# Fitting a nanobody to the helices of an AAA domain-containing protein

This site poses a problem of mixed chemistry. On the helices of the target, an AAA domain-containing protein, greasy side chains lie among acids and amides. A binder has to cover the former without burying the latter away from hydrogen-bond partners. All structures and binding outcomes here are computed, not measured.

Target sequence: MSTKILVSGYEASGKSTLTSQIKNALVINFDKKEYSFNVPHANFKNYEGMESVITFINDKIKAYKEKFKEFPKFIVIDTVTQLYAAMTRYNSVKYTGFKIHEQNNIDTLDLNNYIENVLIANGVSVVIVAHTMVDEKSDRHIIPAQGQFAKAGSWLSIVNDSLFIEKSSGKLVVYFTSFKYPARTTLKDLPDKVGINEFDINEYLNKLVNAKNEIEEYIL

Starting nanobody: QVQLQESGGGLVQAGGSLRLSCAASGRGAGGNYMGWFRQAPGKEREFVTAINTVFGRKNYADSVKGRFTISRDNAKNTAYLQMNSLKPEDTAVYYCAGIRGGSARYESDYAYWGQGTQVTVSS

Folding the sequences together gives this model.
Amino acid sequence: MSTKILVSGYEASGKSTLTSQIKNALVINFDKKEYSFNVPHANFKNYEGMESVITFINDKIKAYKEKFKEFPKFIVIDTVTQLYAAMTRYNSVKYTGFKIHEQNNIDTLDLNNYIENVLIANGVSVVIVAHTMVDEKSDRHIIPAQGQFAKAGSWLSIVNDSLFIEKSSGKLVVYFTSFKYPARTTLKDLPDKVGINEFDINEYLNKLVNAKNEIEEYIL
Amino acid sequence: QVQLQESGGGLVQAGGSLRLSCAASGRGAGGNYMGWFRQAPGKEREFVTAINTVFGRKNYADSVKGRFTISRDNAKNTAYLQMNSLKPEDTAVYYCAGIRGGSARYESDYAYWGQGTQVTVSS
């Protein structure tokens, strides 16, 4: 089985450091800065429509298979926030008026459909990395949304599991459950949070995949 | 855009075999799935088979399992449909199709279509 999970936090919260530790993963970097960790990755440079992003990811999965003789078990999208920024800039130049919003909706739906029907359906789990911000009017921690997900919510609305990473007083903390932060998990018997030094993302992901395998026998 | 061209159709006696080809060209050629649908006279178009262009996973309609085999040559962006043990009810126009996402079994999820090739199975 495969799953999708959100990892969010403020800029410079250690999201890339944490997600770079995932074994058997291919990282797709959407940051302008090149990815700096010694793990399988690809730096995306030129957004030319969502089809170009999907084609790029497929090409890099094939390259990963050729190099390592197996498909990646995880795709890490680092970050979907930067991907959506590139998408909106491109669509704002290419289209006018209401068509910009229509194209943003189409593109974000296409990405989600690709994740579900190509990656997840073929046994590849997806780790979606996103920036979090505080909405000054509501004092809520939100994940900025674009296109189709702007109306229905963020990535948080389509994942069952979301980790939040906070850097406080020089220490990193991972939240599994919170009333304040966008964190929740389907795993039982976890504390609300742990320090980063006591957190093994590979063990966590393995437990998620195993729990999903157990639920499968109850799906009609 | 992606362009799909079928070939290999024709007339064959029941019990015989045919091999269809679907060559994909253009930007994003092949999509995430390539497959075949067919339409018999007076009937709606129905799913036959599909192959994932990245992972190689294959899907077959129950009516063709064990008789039809889909394959792909990644270097040529070409999908092949080997049809064995053909029956008169296999007579149809066969359409090659491709999708970027969505379900491999649902016609509405396919964005790219060939013009079709006629397969006629005589008794």
């Amino acid at each position: 089985m495969s799953t999708k999970i959100l990892v969010s936090g403020y800029e410079a919260s250690g999201k890339s450091t944490l997600t770079s530790q995932i074994k058997n993963a291919l990282v797709i970097n959407f940051d302008k800065k090149e990815y700096s960790f010694n793990v399988p990755h690809a730096n995306f440079k030129n957004y030319e429509g969502m089809e170009s992003v999907i084609t790029f990811i497929n090409d890099k999965i094939k390259a990963y298979k050729e190099k390592f003789k197996e498909f990646p078990k995880f795709i890490v999208i680092d970050t979907v926030t930067q991907l959506y920024a590139a998408m909106t800039r491109y669509n704002s130049v290419k289209y006018t008026g209401f068509k910009i919003h229509e194209q943003n909706n189409i593109d974000t739906l296409d990405l989600n459909n690709y994740i579900e029907n190509v990656l997840i359906a073929n046994g590849v789990s997806v780790v979606i990395v996103a920036h979090t911000m505080v909405d000054e009017k509501s004092d809520r921690h939100i994940i900025p949304a674009q296109g189709q997900f702007a109306k229905a919510g963020s990535w948080l609305s389509i994942v069952n599991d979301s980790l939040f990473i906070e850097k406080s007083s020089g220490k990193l903390v991972v939240y599994f459950t919170s009333f304040k932060y966008p964190a929740r998990t389907t795993l039982k018997d976890l504390p609300d949070k742990v320090g980063i030094n006591e957190f093994d993302i590979n063990e966590y992901l393995n437990k998620l995949v195993n729990a999903k395998n157990e639920i499968e026998e109850y799906i009609l | 855009q992606v362009q799909l061209q079928e070939s290999g159709g024709g007339l064959v006696q029941a019990g015989g075999s045919l091999r269809l080809s679907c060559a994909a060209s253009g930007r994003g050629a092949g999509g995430n799935y390539m497959g075949w649908f067919r339409q018999a006279p007076g009937k709606e178009r129905e799913f036959v088979t599909a192959i994932n262009t990245v992972f190689g996973r294959k899907n077959y309609a129950d009516s063709v399992k064990g008789r039809f085999t889909i394959s792909r040559d990644n270097a040529k962006n070409t999908a092949y449909l080997q049809m064995n043990s053909l029956k008169p009810e296999d007579t149809a126009v066969y359409y090659c199709a491709g999708i970027r996402g969505g379900s491999a079994r649902y016609e509405s999820d396919y964005a790219y279509w060939g013009q079709g090739t006629q397969v006629t199975v005589s008794s």

Numbering runs sequentially along each chain, not by an antibody scheme. Every mutation is in the nanobody, and each trial is built on and compared with the reference, the best design so far.

## The contacts of the three loops

What is the predicted outcome of serine in place of Tyr33, leucine in place of Arg57 and histidine in place of Arg100? A large reduction in binding. In the reference, Arg100 forms salt bridges with target Glu51 and Asp110, Arg57 hydrogen-bonds to the backbone of target Ala121, and Tyr33 grazes target Asn117 and Asn122. The variant has no reliable pose, so the cause stays open.

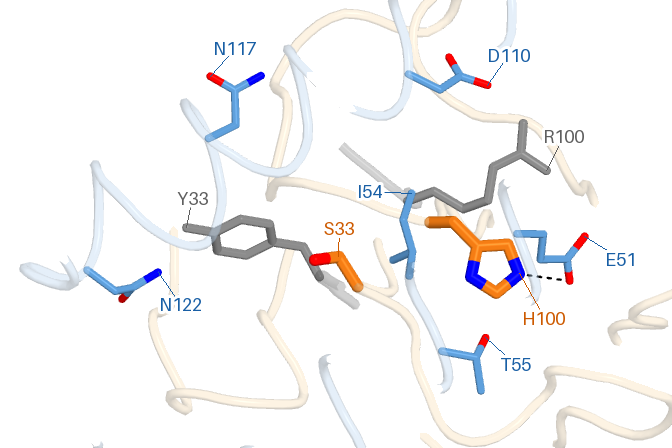
Histidine at 100 and serine at 33 near target Glu51, Asp110, Asn117 and Asn122, with old side chains gray, new ones orange and target residues blue. In every panel, a dashed line is a polar contact in that particular model; some don't hold up in repeat predictions, and the text doesn't count them.

Do tryptophan in place of Asn32, threonine in place of Val54 and methionine in place of Phe55 strengthen, weaken or preserve binding? They weaken it greatly, by this estimate. Asn32 ordinarily hydrogen-bonds to target Asn58 and rests on target Tyr114 and Val118, while Val54 lies against target Asn58, Ile61 and Lys62. Phe55 nestles among the target's Ile61, Phe71, Val118, Leu119, Asn122 and Val124, a mostly hydrophobic pocket. No dependable pose emerges, perhaps because tryptophan crowds its site or flexible methionine stands in poorly for a flat ring.

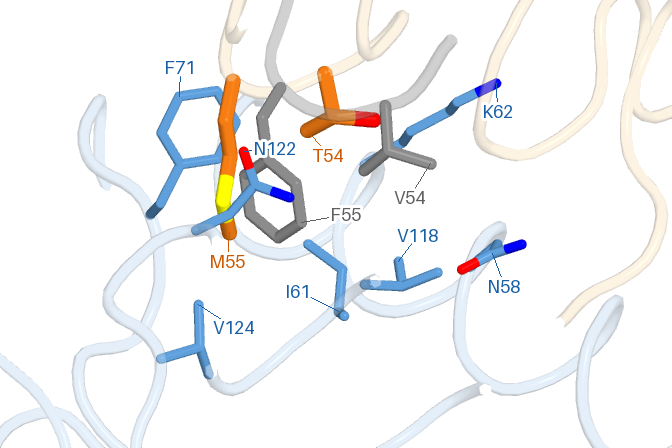
Methionine at 55 and threonine at 54 near target Asn58, Ile61, Lys62 and Phe71.

With alanine in place of Gly28 and tryptophan in place of Phe55, does the nanobody hold on more tightly? Seemingly not; its predicted grip loosens sharply. Gly28 only brushes target Glu51, so suspicion falls on the larger ring in the pocket, though the variant cannot be placed with confidence.

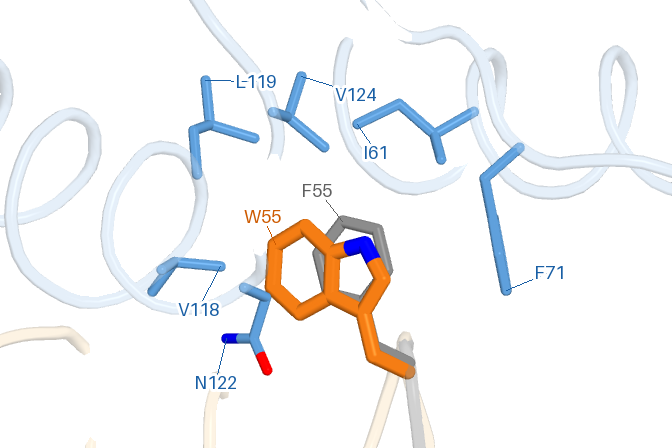
Tryptophan at 55, laid onto the earlier design's pose, among target Ile61, Phe71, Val118 and Leu119.

Is a variant with threonine in place of Val54 and valine in place of Gly101 predicted to be the better binder? Yes, far better. Gly101 has no lasting contact, whereas Val101 lies against target Asp110, Asn113 and Tyr114 and hydrogen-bonds through its backbone to target Asn117. Thr54 keeps target Ile61 and Lys62 but loses Asn58, so the newly covered surface at 101 is the likelier source of the gain. Both mutations enter the reference, where Tyr33 now hydrogen-bonds to target Asn122 and the backbone of Asn117.

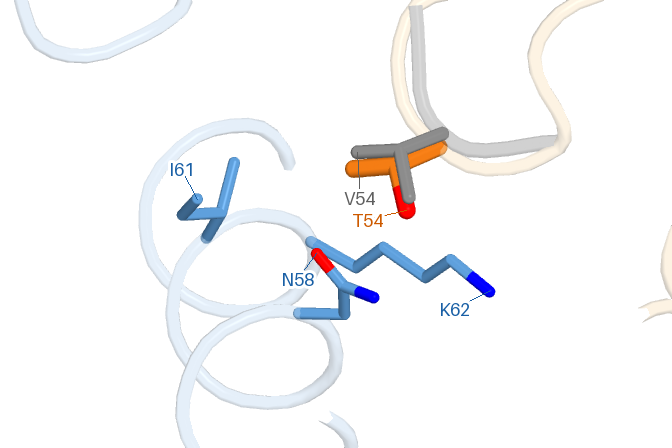
Threonine at 54 beside target Asn58, Ile61 and Lys62.

## The pocket and the neighboring helix faces

What do glutamate in place of Arg27 and tyrosine in place of Phe55 do to predicted binding? They reduce it greatly, leaving no trustworthy pose. Arg27 pairs with target Glu48, which glutamate would tend to repel, and tyrosine brings a hydroxyl to the greasy pocket. Either could be costly.

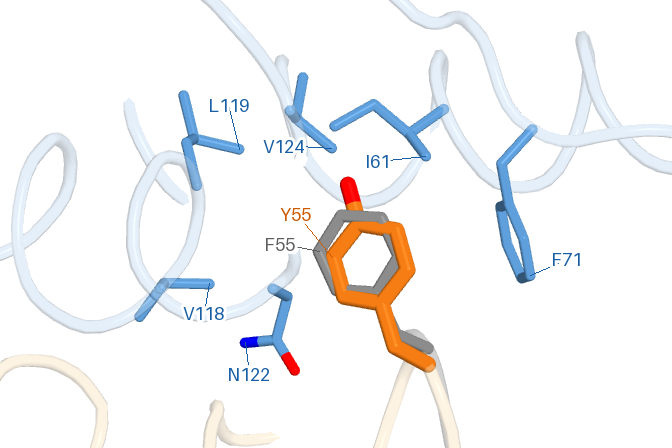
Tyrosine at 55 with target Ile61, Phe71, Leu119 and Val124.

What is the best estimate for phenylalanine in place of Gly28, histidine in place of Tyr33 and tryptophan in place of Phe55? Much weaker binding. Histidine may be too short for Tyr33's hydrogen bonds, and the other mutations add bulk near target Glu51 and in the pocket. Without a credible pose, these explanations remain guesses.

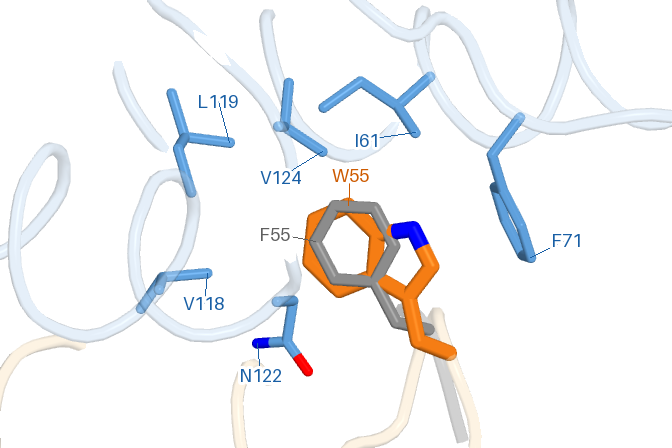
Tryptophan at 55 with target Phe71, Val118, Asn122 and Val124.

Do glycine in place of Tyr33, leucine in place of Val101 and arginine in place of Ser103 tighten the hold? Seemingly not; the modeled grip is far looser, with no settled pose. Glycine removes the side chain that reaches target Asn117 and Asn122. Leucine reshapes the contact with target Tyr114, and arginine puts a long, charged group where serine skims target Asn117.

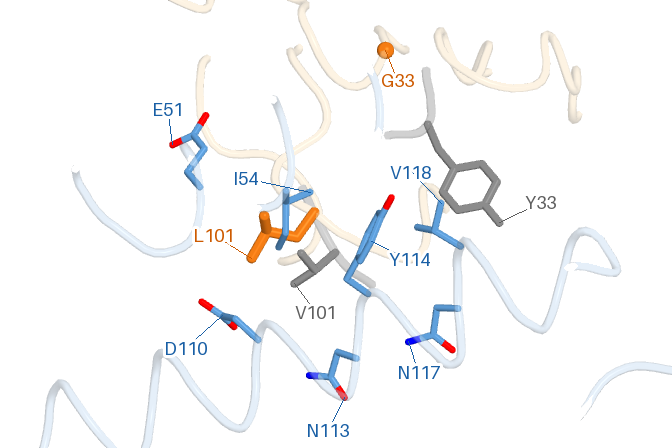
Leucine at 101 and glycine at 33 near target Asp110, Asn113, Tyr114 and Asn117.

Do isoleucine in place of Gly28 and tyrosine in place of Ser103 make a better predicted binder? No, a worse one. Ile28 loses glycine's faint touch on target Glu51, and Tyr103 merely skims target Asn117, as serine does. Nearby, the nanobody's Arg27, Ala29 and Gly30 gain contacts with target Asp59, Glu51 and Thr55, respectively. The contacts do not explain the decline.

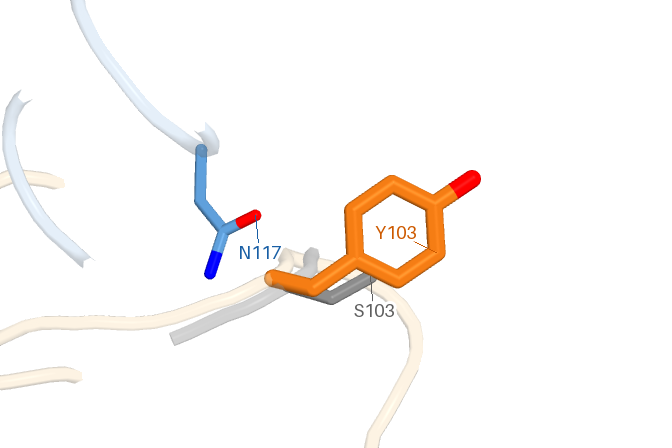
Tyrosine at 103 beside target Asn117.

What is the expected outcome of aspartate in place of Gly28, tyrosine in place of Phe55 and lysine in place of Arg100? A large reduction, with no convincing pose. Lysine retains the charge that pairs with target Asp110, but aspartate brings an acid near target Glu51, and the pocket again faces a hydroxyl. Their effects cannot be separated.

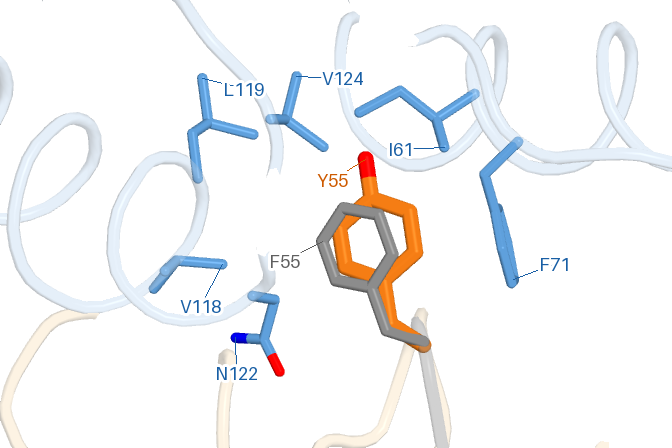
Tyrosine at 55, laid onto the earlier design's pose, among target Ile61, Phe71, Val118 and Leu119.

## The asparagines and the acidic edge

Do phenylalanine in place of Tyr33, threonine in place of Arg57 and isoleucine in place of Val101 strengthen, weaken or preserve binding? They weaken it, by this estimate. Lacking the hydroxyl, Phe33 loses both hydrogen bonds and just grazes target Val118. Ile101 meets target Ile54 and Asp110 but gives up Asn113, Tyr114 and the bond to Asn117. Thr57 trades the bond to target Ala121 for one to Asn122. The losses around target Asn117 plausibly matter most.

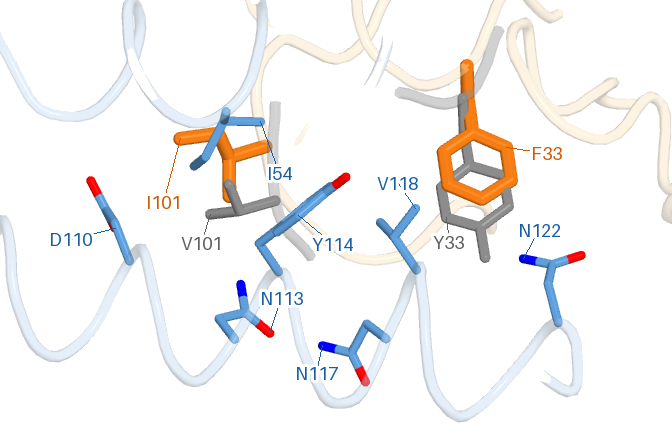
Isoleucine at 101 and phenylalanine at 33 near target Ile54, Tyr114, Asn117 and Asn122.

With glutamine in place of Arg100, alanine in place of Ser103 and glycine in place of Tyr112, is the hold tighter? Seemingly not; the predicted grip stays similar, and the reference is kept. Gln100 loses the salt bridge to target Asp110 and only brushes target Glu51 and Val118. Position 103 still skims target Asn117, and 112 has no steady contact either way. The salt bridge thus appears dispensable, perhaps because water competes for such charges.

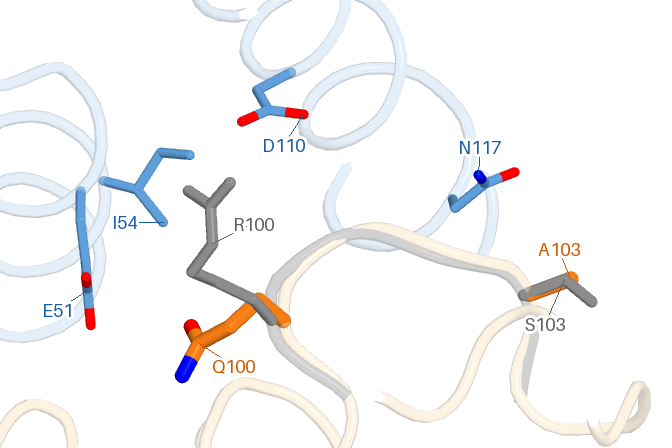
Glutamine at 100 and alanine at 103 near target Glu51, Ile54, Asp110 and Asn117.

Is the variant with valine in place of Thr54, asparagine in place of Ser103 and proline in place of Ala104 predicted to bind better? Yes, and all three mutations carry forward. Val54 touches target Asn58 and Lys62, where threonine touches Ile61 and Lys62. Asn103 still just grazes target Asn117, position 104 stays out of steady contact, and Arg100 stops resting on target Glu51. The contacts offer no clear explanation, though proline may stiffen CDR3.

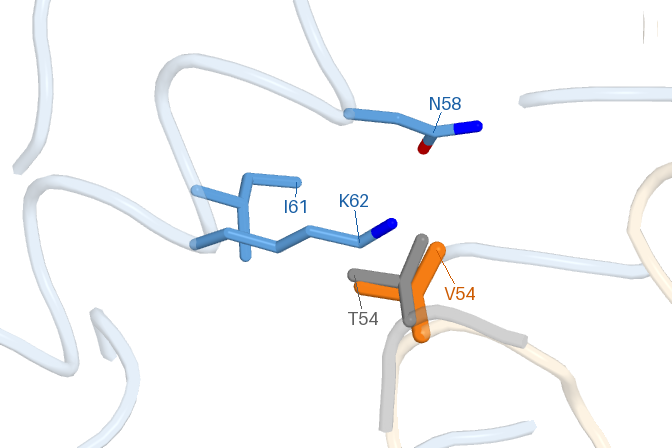
Valine at 54 beside target Asn58, Ile61 and Lys62.

What is the predicted outcome of glutamate in place of Gly56, serine in place of Arg57 and tyrosine in place of Arg100? An improvement, making this the reference. Tyr100 exchanges the salt bridge for packing against target Glu51, Ile54 and Asp110, plus a hydrogen bond to Glu51's backbone. A ring with a polar tip plausibly suits this mixed surface. Ser57 bonds to target Asn122 instead of Ala121, and position 56 still makes no steady contact. Elsewhere, the nanobody's Asn32 gains contact with target Tyr114, while its Asn52 loses target Asn122. No single mutation can claim the gain.

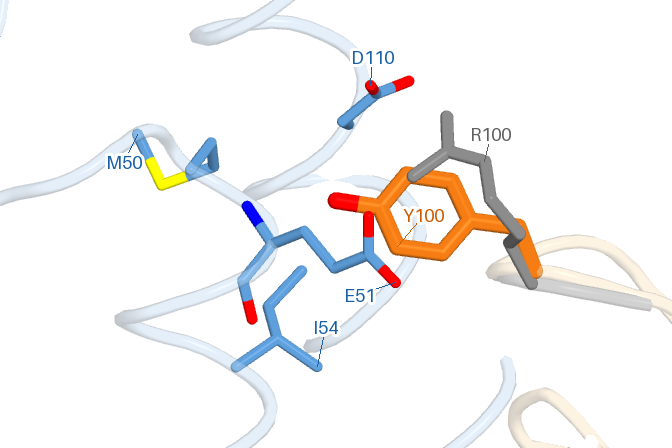
Tyrosine at 100 with target Met50, Glu51, Ile54 and Asp110.

What is the best estimate for tryptophan in place of Phe55, threonine in place of Ser57 and leucine in place of Val101? Much weaker binding. Trp55 touches the same pocket residues as phenylalanine, and Thr57 keeps the bond to target Asn122. Leu101 adds target Ile54 but loses the backbone bond to Asn117, while Gly102 gains one to target Asn113. Asn32 slips off target Tyr114, and Tyr100 off target Asp110. The bulkier residues may be nudging their neighbors out of position.

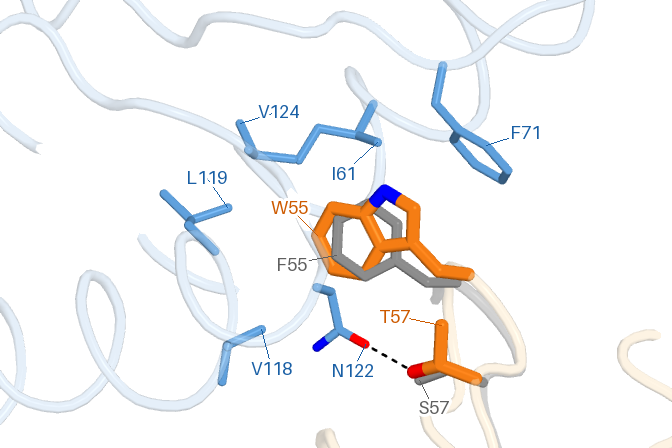
Tryptophan at 55 and threonine at 57 near target Ile61, Phe71, Val118 and Asn122.

## The whole interface

The best design overall keeps Glu56, Ser57, Tyr100, Val101, Asn103 and Pro104, with position 54 back at valine. It is predicted to bind far better than the start, with a confidently modeled interface.

Final nanobody: QVQLQESGGGLVQAGGSLRLSCAASGRGAGGNYMGWFRQAPGKEREFVTAINTVFESKNYADSVKGRFTISRDNAKNTAYLQMNSLKPEDTAVYYCAGIYVGNPRYESDYAYWGQGTQVTVSS

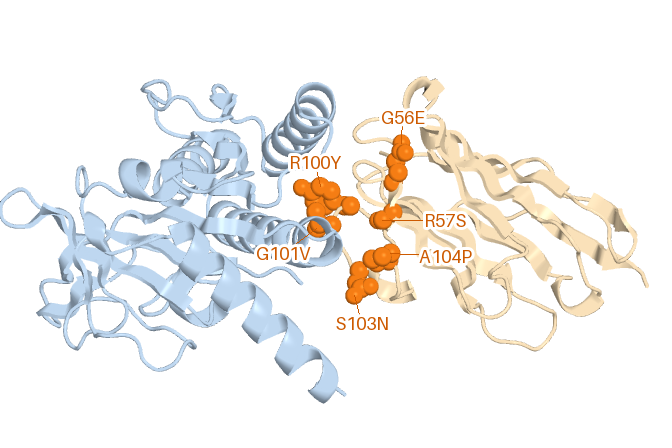
The final complex, with the target pale blue, the nanobody pale orange and side chains that differ from the start as orange spheres.

What does this target want from a binder? The predictions favor phenylalanine at 55 for the hydrophobic pocket, flanked by valine at 54 and by Asn32, which bonds to target Asn58. They favor tyrosine at 33, whose hydroxyl appears to serve target Asn117 and Asn122, and compact valine at 101, against target Tyr114 with its backbone bonded to Asn117. Tyrosine at 100 suits the surface around target Glu51, Ile54 and Asp110, and serine at 57 supplies a bond to target Asn122. Neither position seems to need a positive charge.

The predictions discourage tryptophan, tyrosine or methionine at 55, larger side chains at 101, and replacing Tyr33 or Gly28. Each of these comes with other mutations, so the warnings rest on recurring patterns rather than isolated tests.